A binder to this site on a helix-turn-helix transcriptional regulator from Mycobacteriales has to cover a largely helical patch rich in leucine and alanine, while also accommodating the charged side chains and exposed backbone around it.

Target sequence: MRQPVTRIADYRRPHYERPIPGRPVAPGVERQQPVVPTAPPLRKPKLSRREVEVLMAWLAADSKEEAAEALFIAASTVSTHLARIRAKYTAVGRPAPTKTHLLARALQDGITRLEDW

Starting minibinder, 94 residues: SNMTQPDKIAYAFAAVILGRQFVPSVRRKMGGGGSRRSQRLARELERLDDEIFRLAERAQRAYAAGDYGATARLLRQIERLLARAERVVAKLRQ

A model of the two together, with the target as the first chain:
């Protein structure tokens, strides 16, 4: 008696006859992201669609004035939104006092990825 | 503070992204041509940026593979290249 062909290791791959019971799920490597898969779950703040838009425009800009221009709003409105975004991150225990911290949070939370830049 | 190792790595990738923000500005300035000196400096910036991006992709892959030592070494390499790029940008703005 002999096995059809595929070694035990290969039964994880279908040798082209359909995958078999064992999806060889090595789910260990997910789609690459610019930040680590975190072992503990992250507490994500609930950002509105508008807050995400303001955050992204500001992360792409050299100044709040540039972000405001891109969004067709006042610079003071950008500042107000950023303050709310930072407060929401502080409220979930993940403060983001600088632009670099906010971008790190956006990368961790999947709001943006390395290749978007 | 709440800077865990994953937080430090995410912060480092963020710093790379922000450190590359010279690229759109330089590209706009050089779109109209320029002196031979300016063209040479712009080509050097393009080479530096291409290398930074390739190292960032390698660091991302090393990180996904759990090789945190390689990740850290690659991020430090990128930081040195960003510092060099800053000096070239300063020359372009003279």

Every structure and outcome here is computed rather than measured, with effects on binding inferred from modelled complexes.

At the start, the binder's first helix supplies most of the interface. Its Ala10 lies against target Ala104 and Gln108, Tyr11 against Thr100 and His101, and Ala14 against Thr100, Leu103 and Ala104. Binder Ile17 meets target Leu103, Leu107, Leu114 and Trp117, while Leu18 covers Lys99, Thr100 and Leu103. Binder Asp7 forms a salt bridge with target Arg105 and a hydrogen bond to Gln108, and binder Arg20 and Gln21 hydrogen-bond to the target backbone at Trp117 and Leu59, respectively. From the second helix, Gln60 rests on target Leu114. Each design is made from, and compared with, the best so far, called the reference.

With E57Q and R61A, the design comes out ahead of the start in the prediction. Neither second-helix position had a stable contact before. The binder shifts, and its Gln57 now grazes target Leu114, which is too little to explain the gain. Both changes enter the reference.

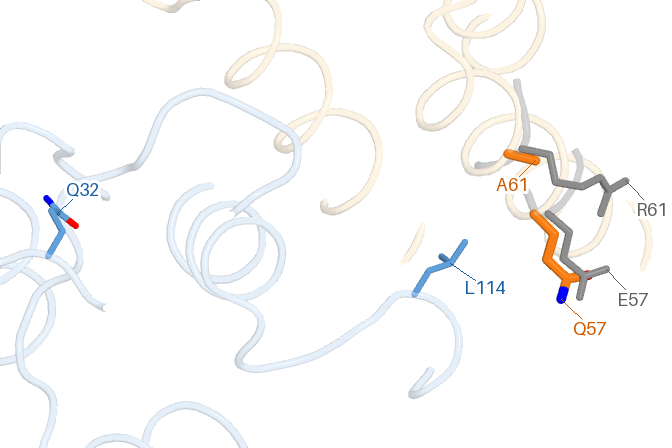
E57Q and R61A are shown with target Gln32 and Leu114, with old side chains gray, new ones orange and target residues blue. Here and below, any dashes link polar atoms that lie close in one sampled model; some don't hold up in repeat predictions, and the text doesn't count them.

P6V, D7L and Q21S put the design far behind, with no reliable placement on the target. Binder Pro6 only brushed target Gln108, so the other changes are likelier causes: leucine cannot pair with target Arg105, and serine may be too short to reach the target's Leu59 backbone.

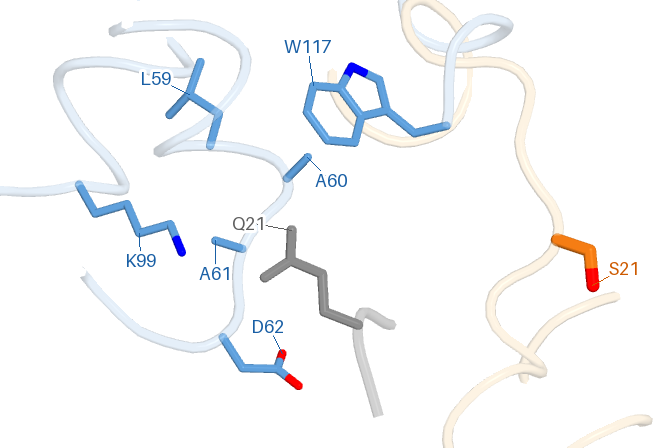
Q21S is overlaid on the reference pose near target Leu59, Asp62 and Trp117.

The pair D7I and Q21M also comes out far behind, without a dependable complex. Both replace polar first-helix residues with hydrophobic ones, plausibly sacrificing the bonds to target Arg105, Gln108 and Leu59. Their separate costs are unknown.

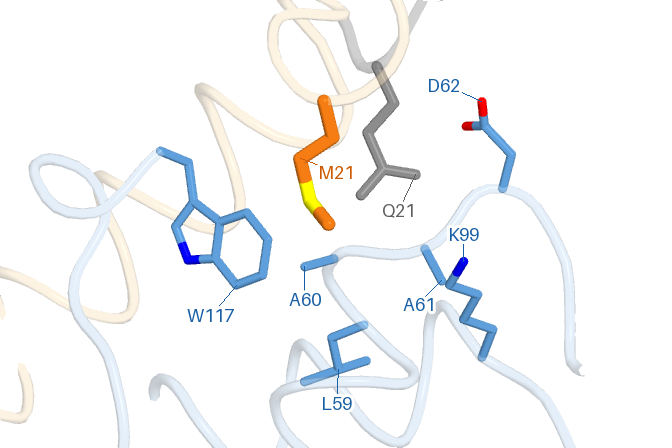
Q21M is placed on the reference pose beside target Leu59, Asp62 and Trp117.

Combining D7S with Y11F leaves the design far behind in the prediction. The binder docks differently: its Ser7 has no salt bridge and only skims target Gln108, while Phe11 lies on target His101 and Ala104 instead of Thr100 and His101. Polarity alone may be a poor substitute for charge at position 7, though the missing tyrosine hydroxyl could also matter.

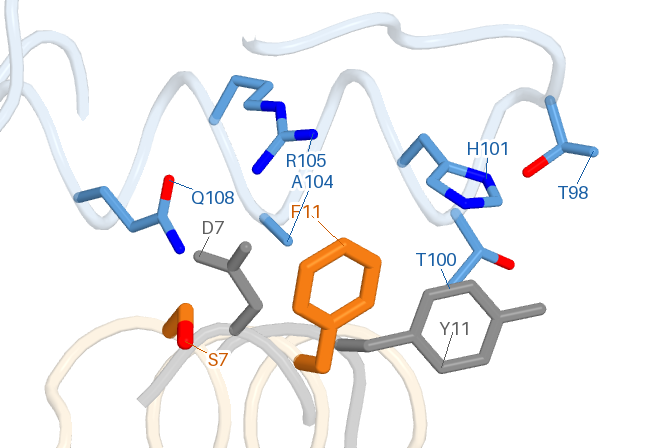
Y11F and D7S appear with target Thr100, His101, Ala104, Arg105 and Gln108.

Q39D, A59L and Q60E, all in the second helix, come out far behind. Binder positions 39 and 59 have no lasting contact before or after, but Glu60 keeps only a trace of glutamine's packing on target Leu114. As the binder shifts, its Ala56 leaves that leucine and its Gln21 loses the bond to target Leu59. A carboxylate may be unwelcome beside this hydrophobic residue.

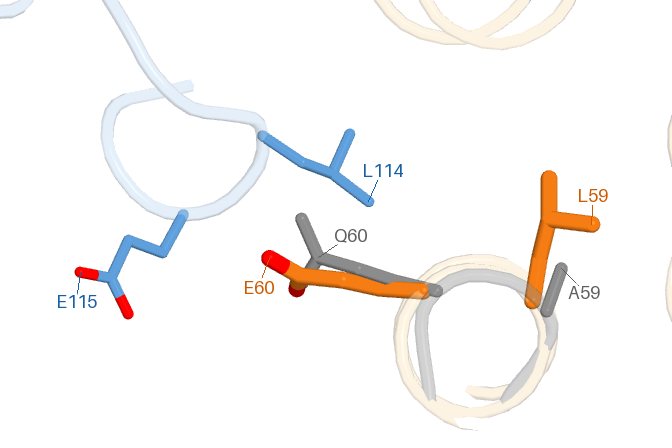
Q60E and A59L are shown with target Leu114 and Glu115, the old binder overlaid on the new pose.

A design carrying A10F, Y11N and A14Y falls far behind, and its docking is uncertain. The binder alanines sat against the target helix around Ala104, where aromatic rings probably lack room. Asparagine also removes the ring that covered target Thr100 and His101.

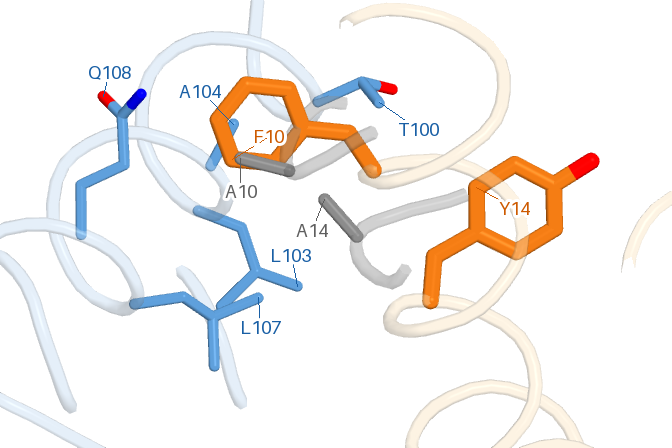
A14Y and A10F are laid onto the reference pose near target Leu103, Ala104 and Gln108.

For Y11A, L18A and A56I, the prediction puts the design far behind and settles on no clear complex. Trimming binder Tyr11 and Leu18 presumably strips packing from the target stretch between Lys99 and Leu103, while isoleucine adds bulk where binder Ala56 met target Leu114.

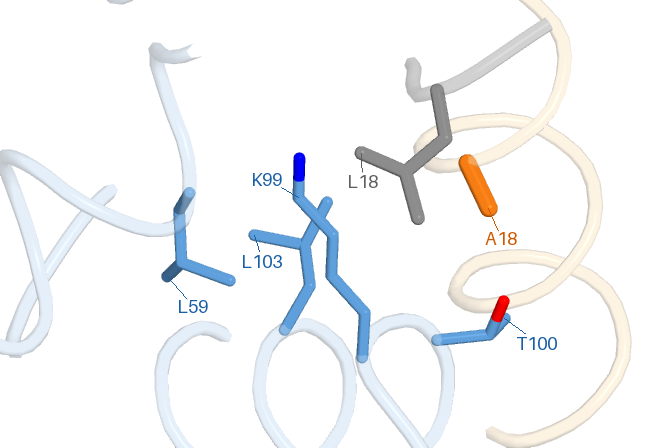
L18A is overlaid on the reference pose with target Leu59, Lys99, Thr100 and Leu103.

D7E, A61R and Y63V bring the design out ahead. In a shifted pose, binder Glu7 keeps the salt bridge to target Arg105 but not the hydrogen bond to Gln108, so that bond appears dispensable. The longer acid may reach more comfortably, but its effect cannot be separated from those of the restored Arg61 and new Val63, which make no persistent target contact. This design becomes the reference.

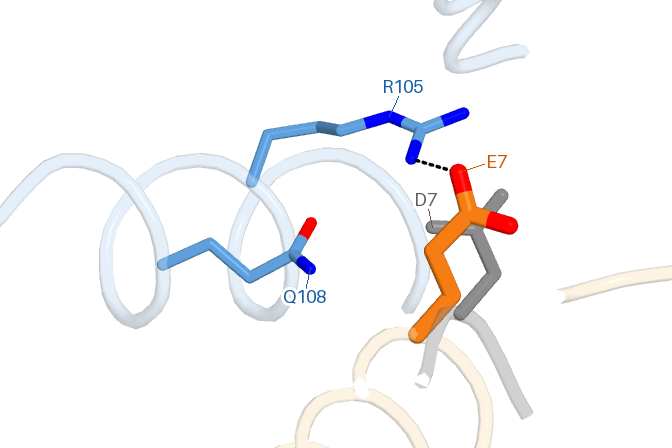
D7E is shown with target Arg105 and Gln108.

With Y11L, A14V and Q21V, the design lands far behind the new reference and has no trustworthy pose. Even valine may be too bulky where binder Ala14 faced target Leu103 and Ala104. The design also gives up the ring against target His101 and the amide that bonded to target Leu59.

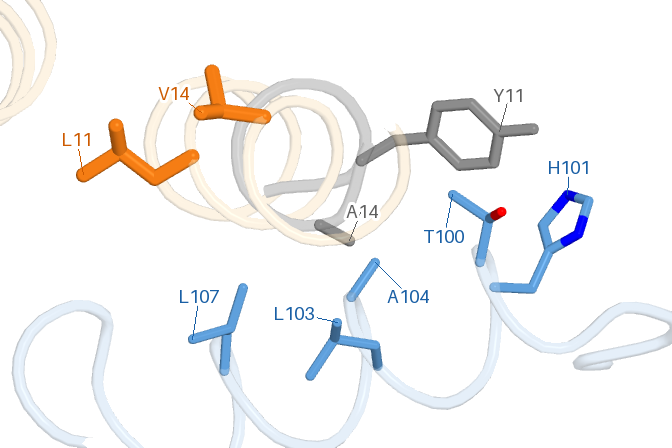
A14V and Y11L are set on the reference pose near target Thr100, His101, Leu103 and Ala104.

A10I, L18I and Q21F together come out far behind, with the binder's placement unresolved. Isoleucine branches close to the backbone, which may disturb the fit of binder position 10 on target Ala104 or of position 18 on target Leu103. Phenylalanine cannot reproduce the side-chain hydrogen bond of binder Gln21.

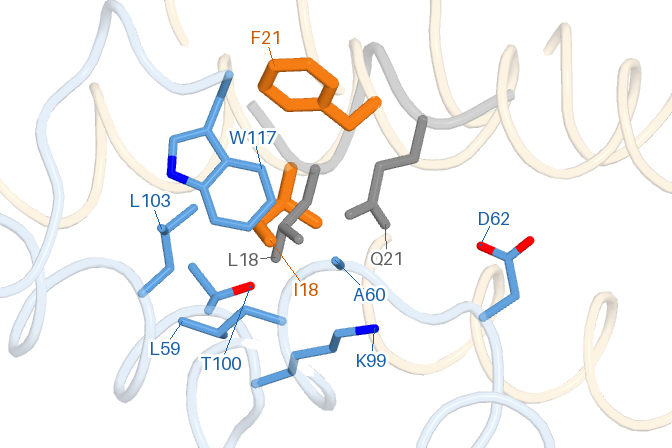
L18I and Q21F appear with target Leu59, Lys99, Leu103 and Trp117.

The prediction places A15N, Q21H and Q60R far behind, without a convincing complex. Binder Ala15 only grazed target Thr100. Histidine may miss the geometry needed to bond to the target's Leu59 backbone, and arginine, like glutamate earlier, puts a charge where neutral Gln60 lay on target Leu114.

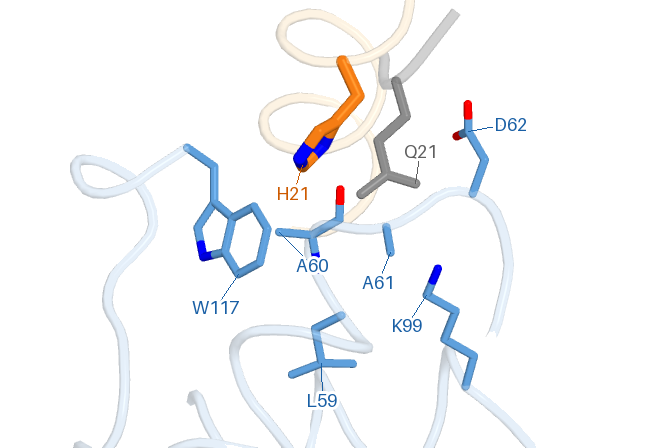
Q21H is superimposed on the reference pose beside target Leu59, Asp62 and Trp117.

F13Y, A15I and Q60M leave the design far behind and without a reliable pose. Binder Phe13 and Gln60 both leaned on target Leu114, one from each helix. An added hydroxyl could be costly to bury there, though the methionine, or the larger side chain near target Thr100, could also be responsible.

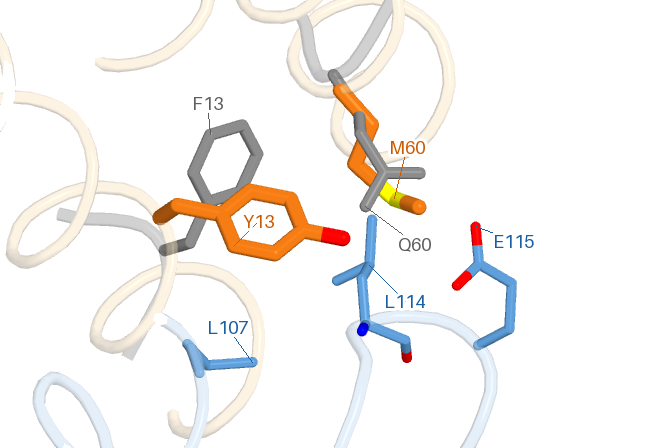
F13Y and Q60M are overlaid on the reference pose with target Leu107, Leu114 and Glu115.

After L18K, F53D and Q57G, the design comes out far behind, and no docking is credible. Charges replace binder Leu18, which covered target Leu103, and Phe53, which covered target Leu114. Shedding water from those charges is probably expensive, and glycine may also loosen the second helix.

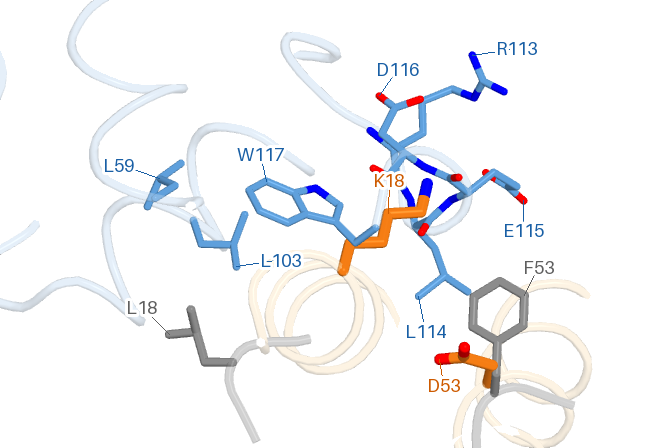
L18K and F53D are placed on the reference pose near target Leu103, Leu114 and Trp117.

E7D, M30A and A56I send the design far behind in the prediction. Binder Asp7 keeps the salt bridge to target Arg105 and regains the bond to Gln108, and position 30 has no stable contact either way. The pose shifts, however, and binder Ile56 lacks alanine's contact with target Leu114. Bulk at position 56 is a reasonable suspect, consistent with the earlier design containing A56I.

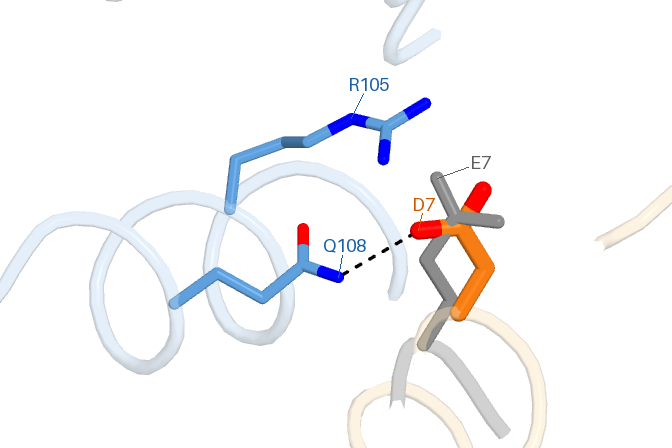
E7D is drawn with target Arg105 and Gln108.

The combination of A14L, I17M and Q60Y falls far behind, with no well-defined complex. Leucine may overfill the space at binder Ala14, and methionine reshapes the side chain that sat among target Leu103, Leu107, Leu114 and Trp117. Tyrosine adds further bulk beside target Leu114.

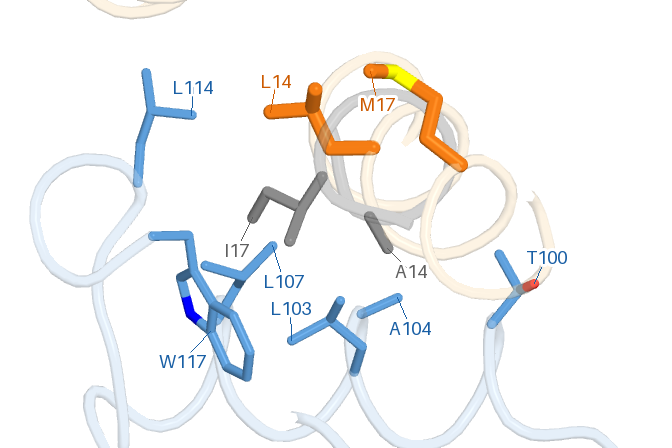
I17M and A14L are laid onto the reference pose among target Leu103, Ala104, Leu107 and Trp117.

Pairing A10I with Y11E puts the design far behind. Binder Ile10 keeps alanine's partners and adds target Leu107, but Glu11 only skims target Thr100, His101 and Ala104. Elsewhere, binder Glu7 loses its salt bridge, Ala14 loses target Thr100 and Ile17 loses target Leu107. The larger residue may prop the helices apart, or the missing ring may unseat them. Either way, a contact gained locally comes with losses along the helix.

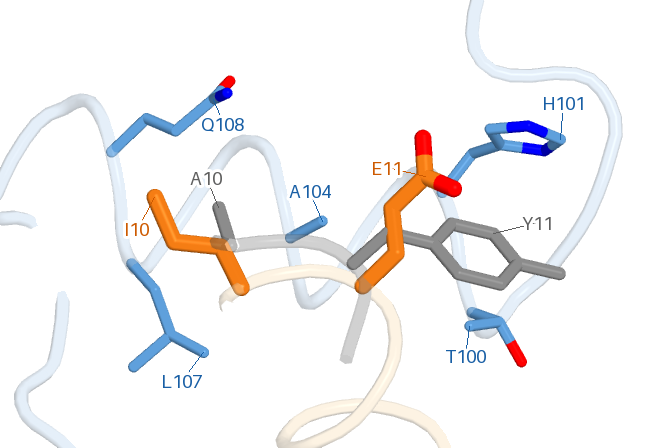
A10I and Y11E appear with target Thr100, His101, Ala104, Leu107 and Gln108.

With E7T, A15L and I17L, the design comes out far behind and cannot be placed with confidence. Threonine has no charge to offer target Arg105, and binder Leu15 adds bulk near target Thr100. Leucine matches binder Ile17 in size, but its different branching may fit the target's hydrophobic cluster less well.

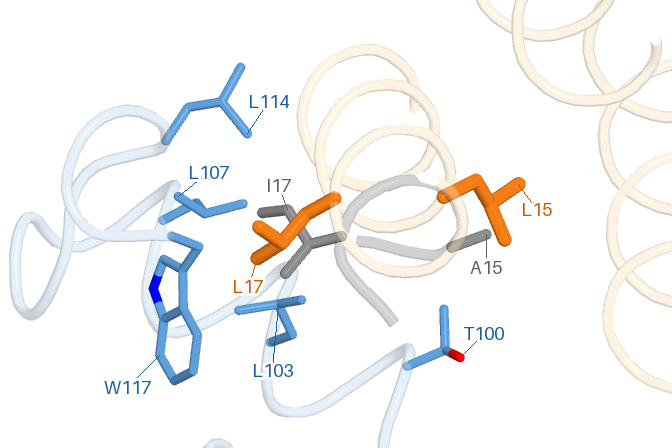
I17L and A15L are shown with target Thr100, Leu103, Leu107, Leu114 and Trp117.

E7A, A14I and F53I likewise end up far behind, their pose uncertain. The acid facing target Arg105 is gone, binder position 14 grows against the target helix, and position 53 loses the ring that lay on target Leu114. Any of these could contribute.

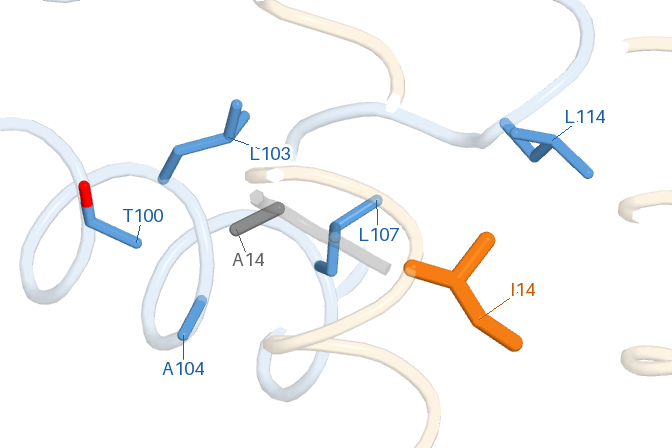
A14I is overlaid on the reference pose near target Thr100, Leu103 and Ala104.

With P24R, S38T and A59M, the design comes out ahead in the prediction. Binder Pro24 had no lasting contact, whereas Arg24 hydrogen-bonds to the backbone of target Trp117. The pose shifts, binder Gln21 settles against that tryptophan, and target Asp62 gains a hydrogen bond from binder Ser25 and a salt bridge from Lys29. Removing proline may let the first helix run more regularly and bring these residues within reach. Binder Thr38 and Met59, like their predecessors, make no stable target contact, though indirect effects are possible. All three changes are kept.

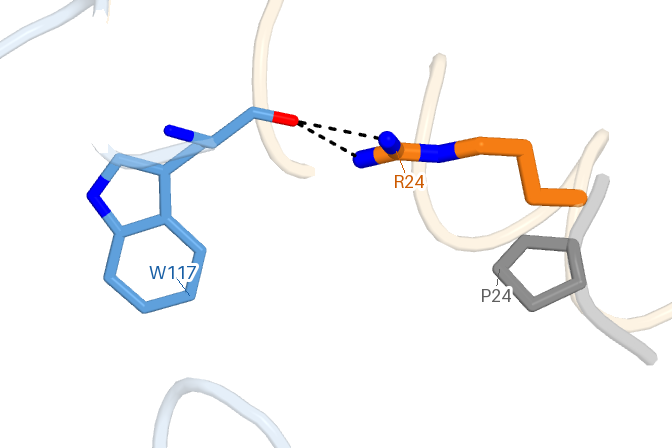
P24R is shown with target Trp117, the old binder overlaid on the new pose.

This design is the best overall, far ahead of the start and with a confidently predicted interface. Its net changes are D7E, P24R, S38T, E57Q, A59M and Y63V.

Final sequence: SNMTQPEKIAYAFAAVILGRQFVRSVRRKMGGGGSRRTQRLARELERLDDEIFRLAQRMQRAVAAGDYGATARLLRQIERLLARAERVVAKLRQ

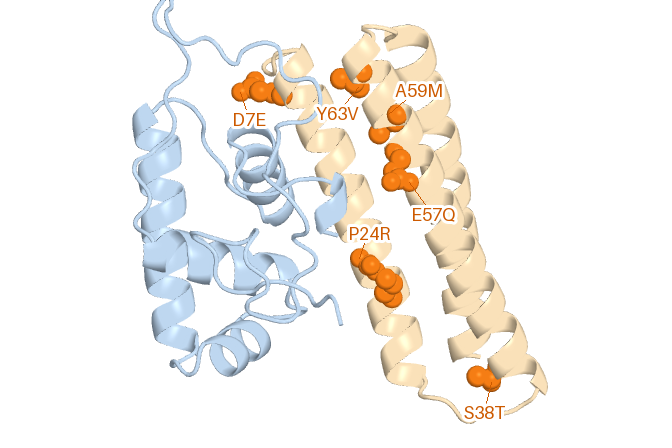
The whole final complex is shown with the target pale blue, the binder pale orange and side chains that differ from the start as orange spheres.

The predictions favor a binder whose first helix lies closely on the target, with small residues at 10 and 14, tyrosine at 11, and hydrophobic Ile17 and Leu18 around target Leu103. Target Leu114 is best served by uncharged binder residues: aromatic Phe13 and Phe53, small Ala56 and the amide of Gln60. Polar contacts flank this core. At one end, an acid at binder position 7 pairs with target Arg105. At the other, binder Arg20 and Arg24 bond to the target's Trp117 backbone, Gln21 lies against that residue, and Ser25 and Lys29 engage target Asp62.

The predictions disfavor enlarging the binder's interface alanines, removing the acid at 7, replacing Tyr11 or Gln21, and putting charge against the target's leucines. Because the changes always came in groups, these preferences are inferred from recurring patterns. The designs predicted to bind better all leave the packed core intact and change residues at its margins or beyond.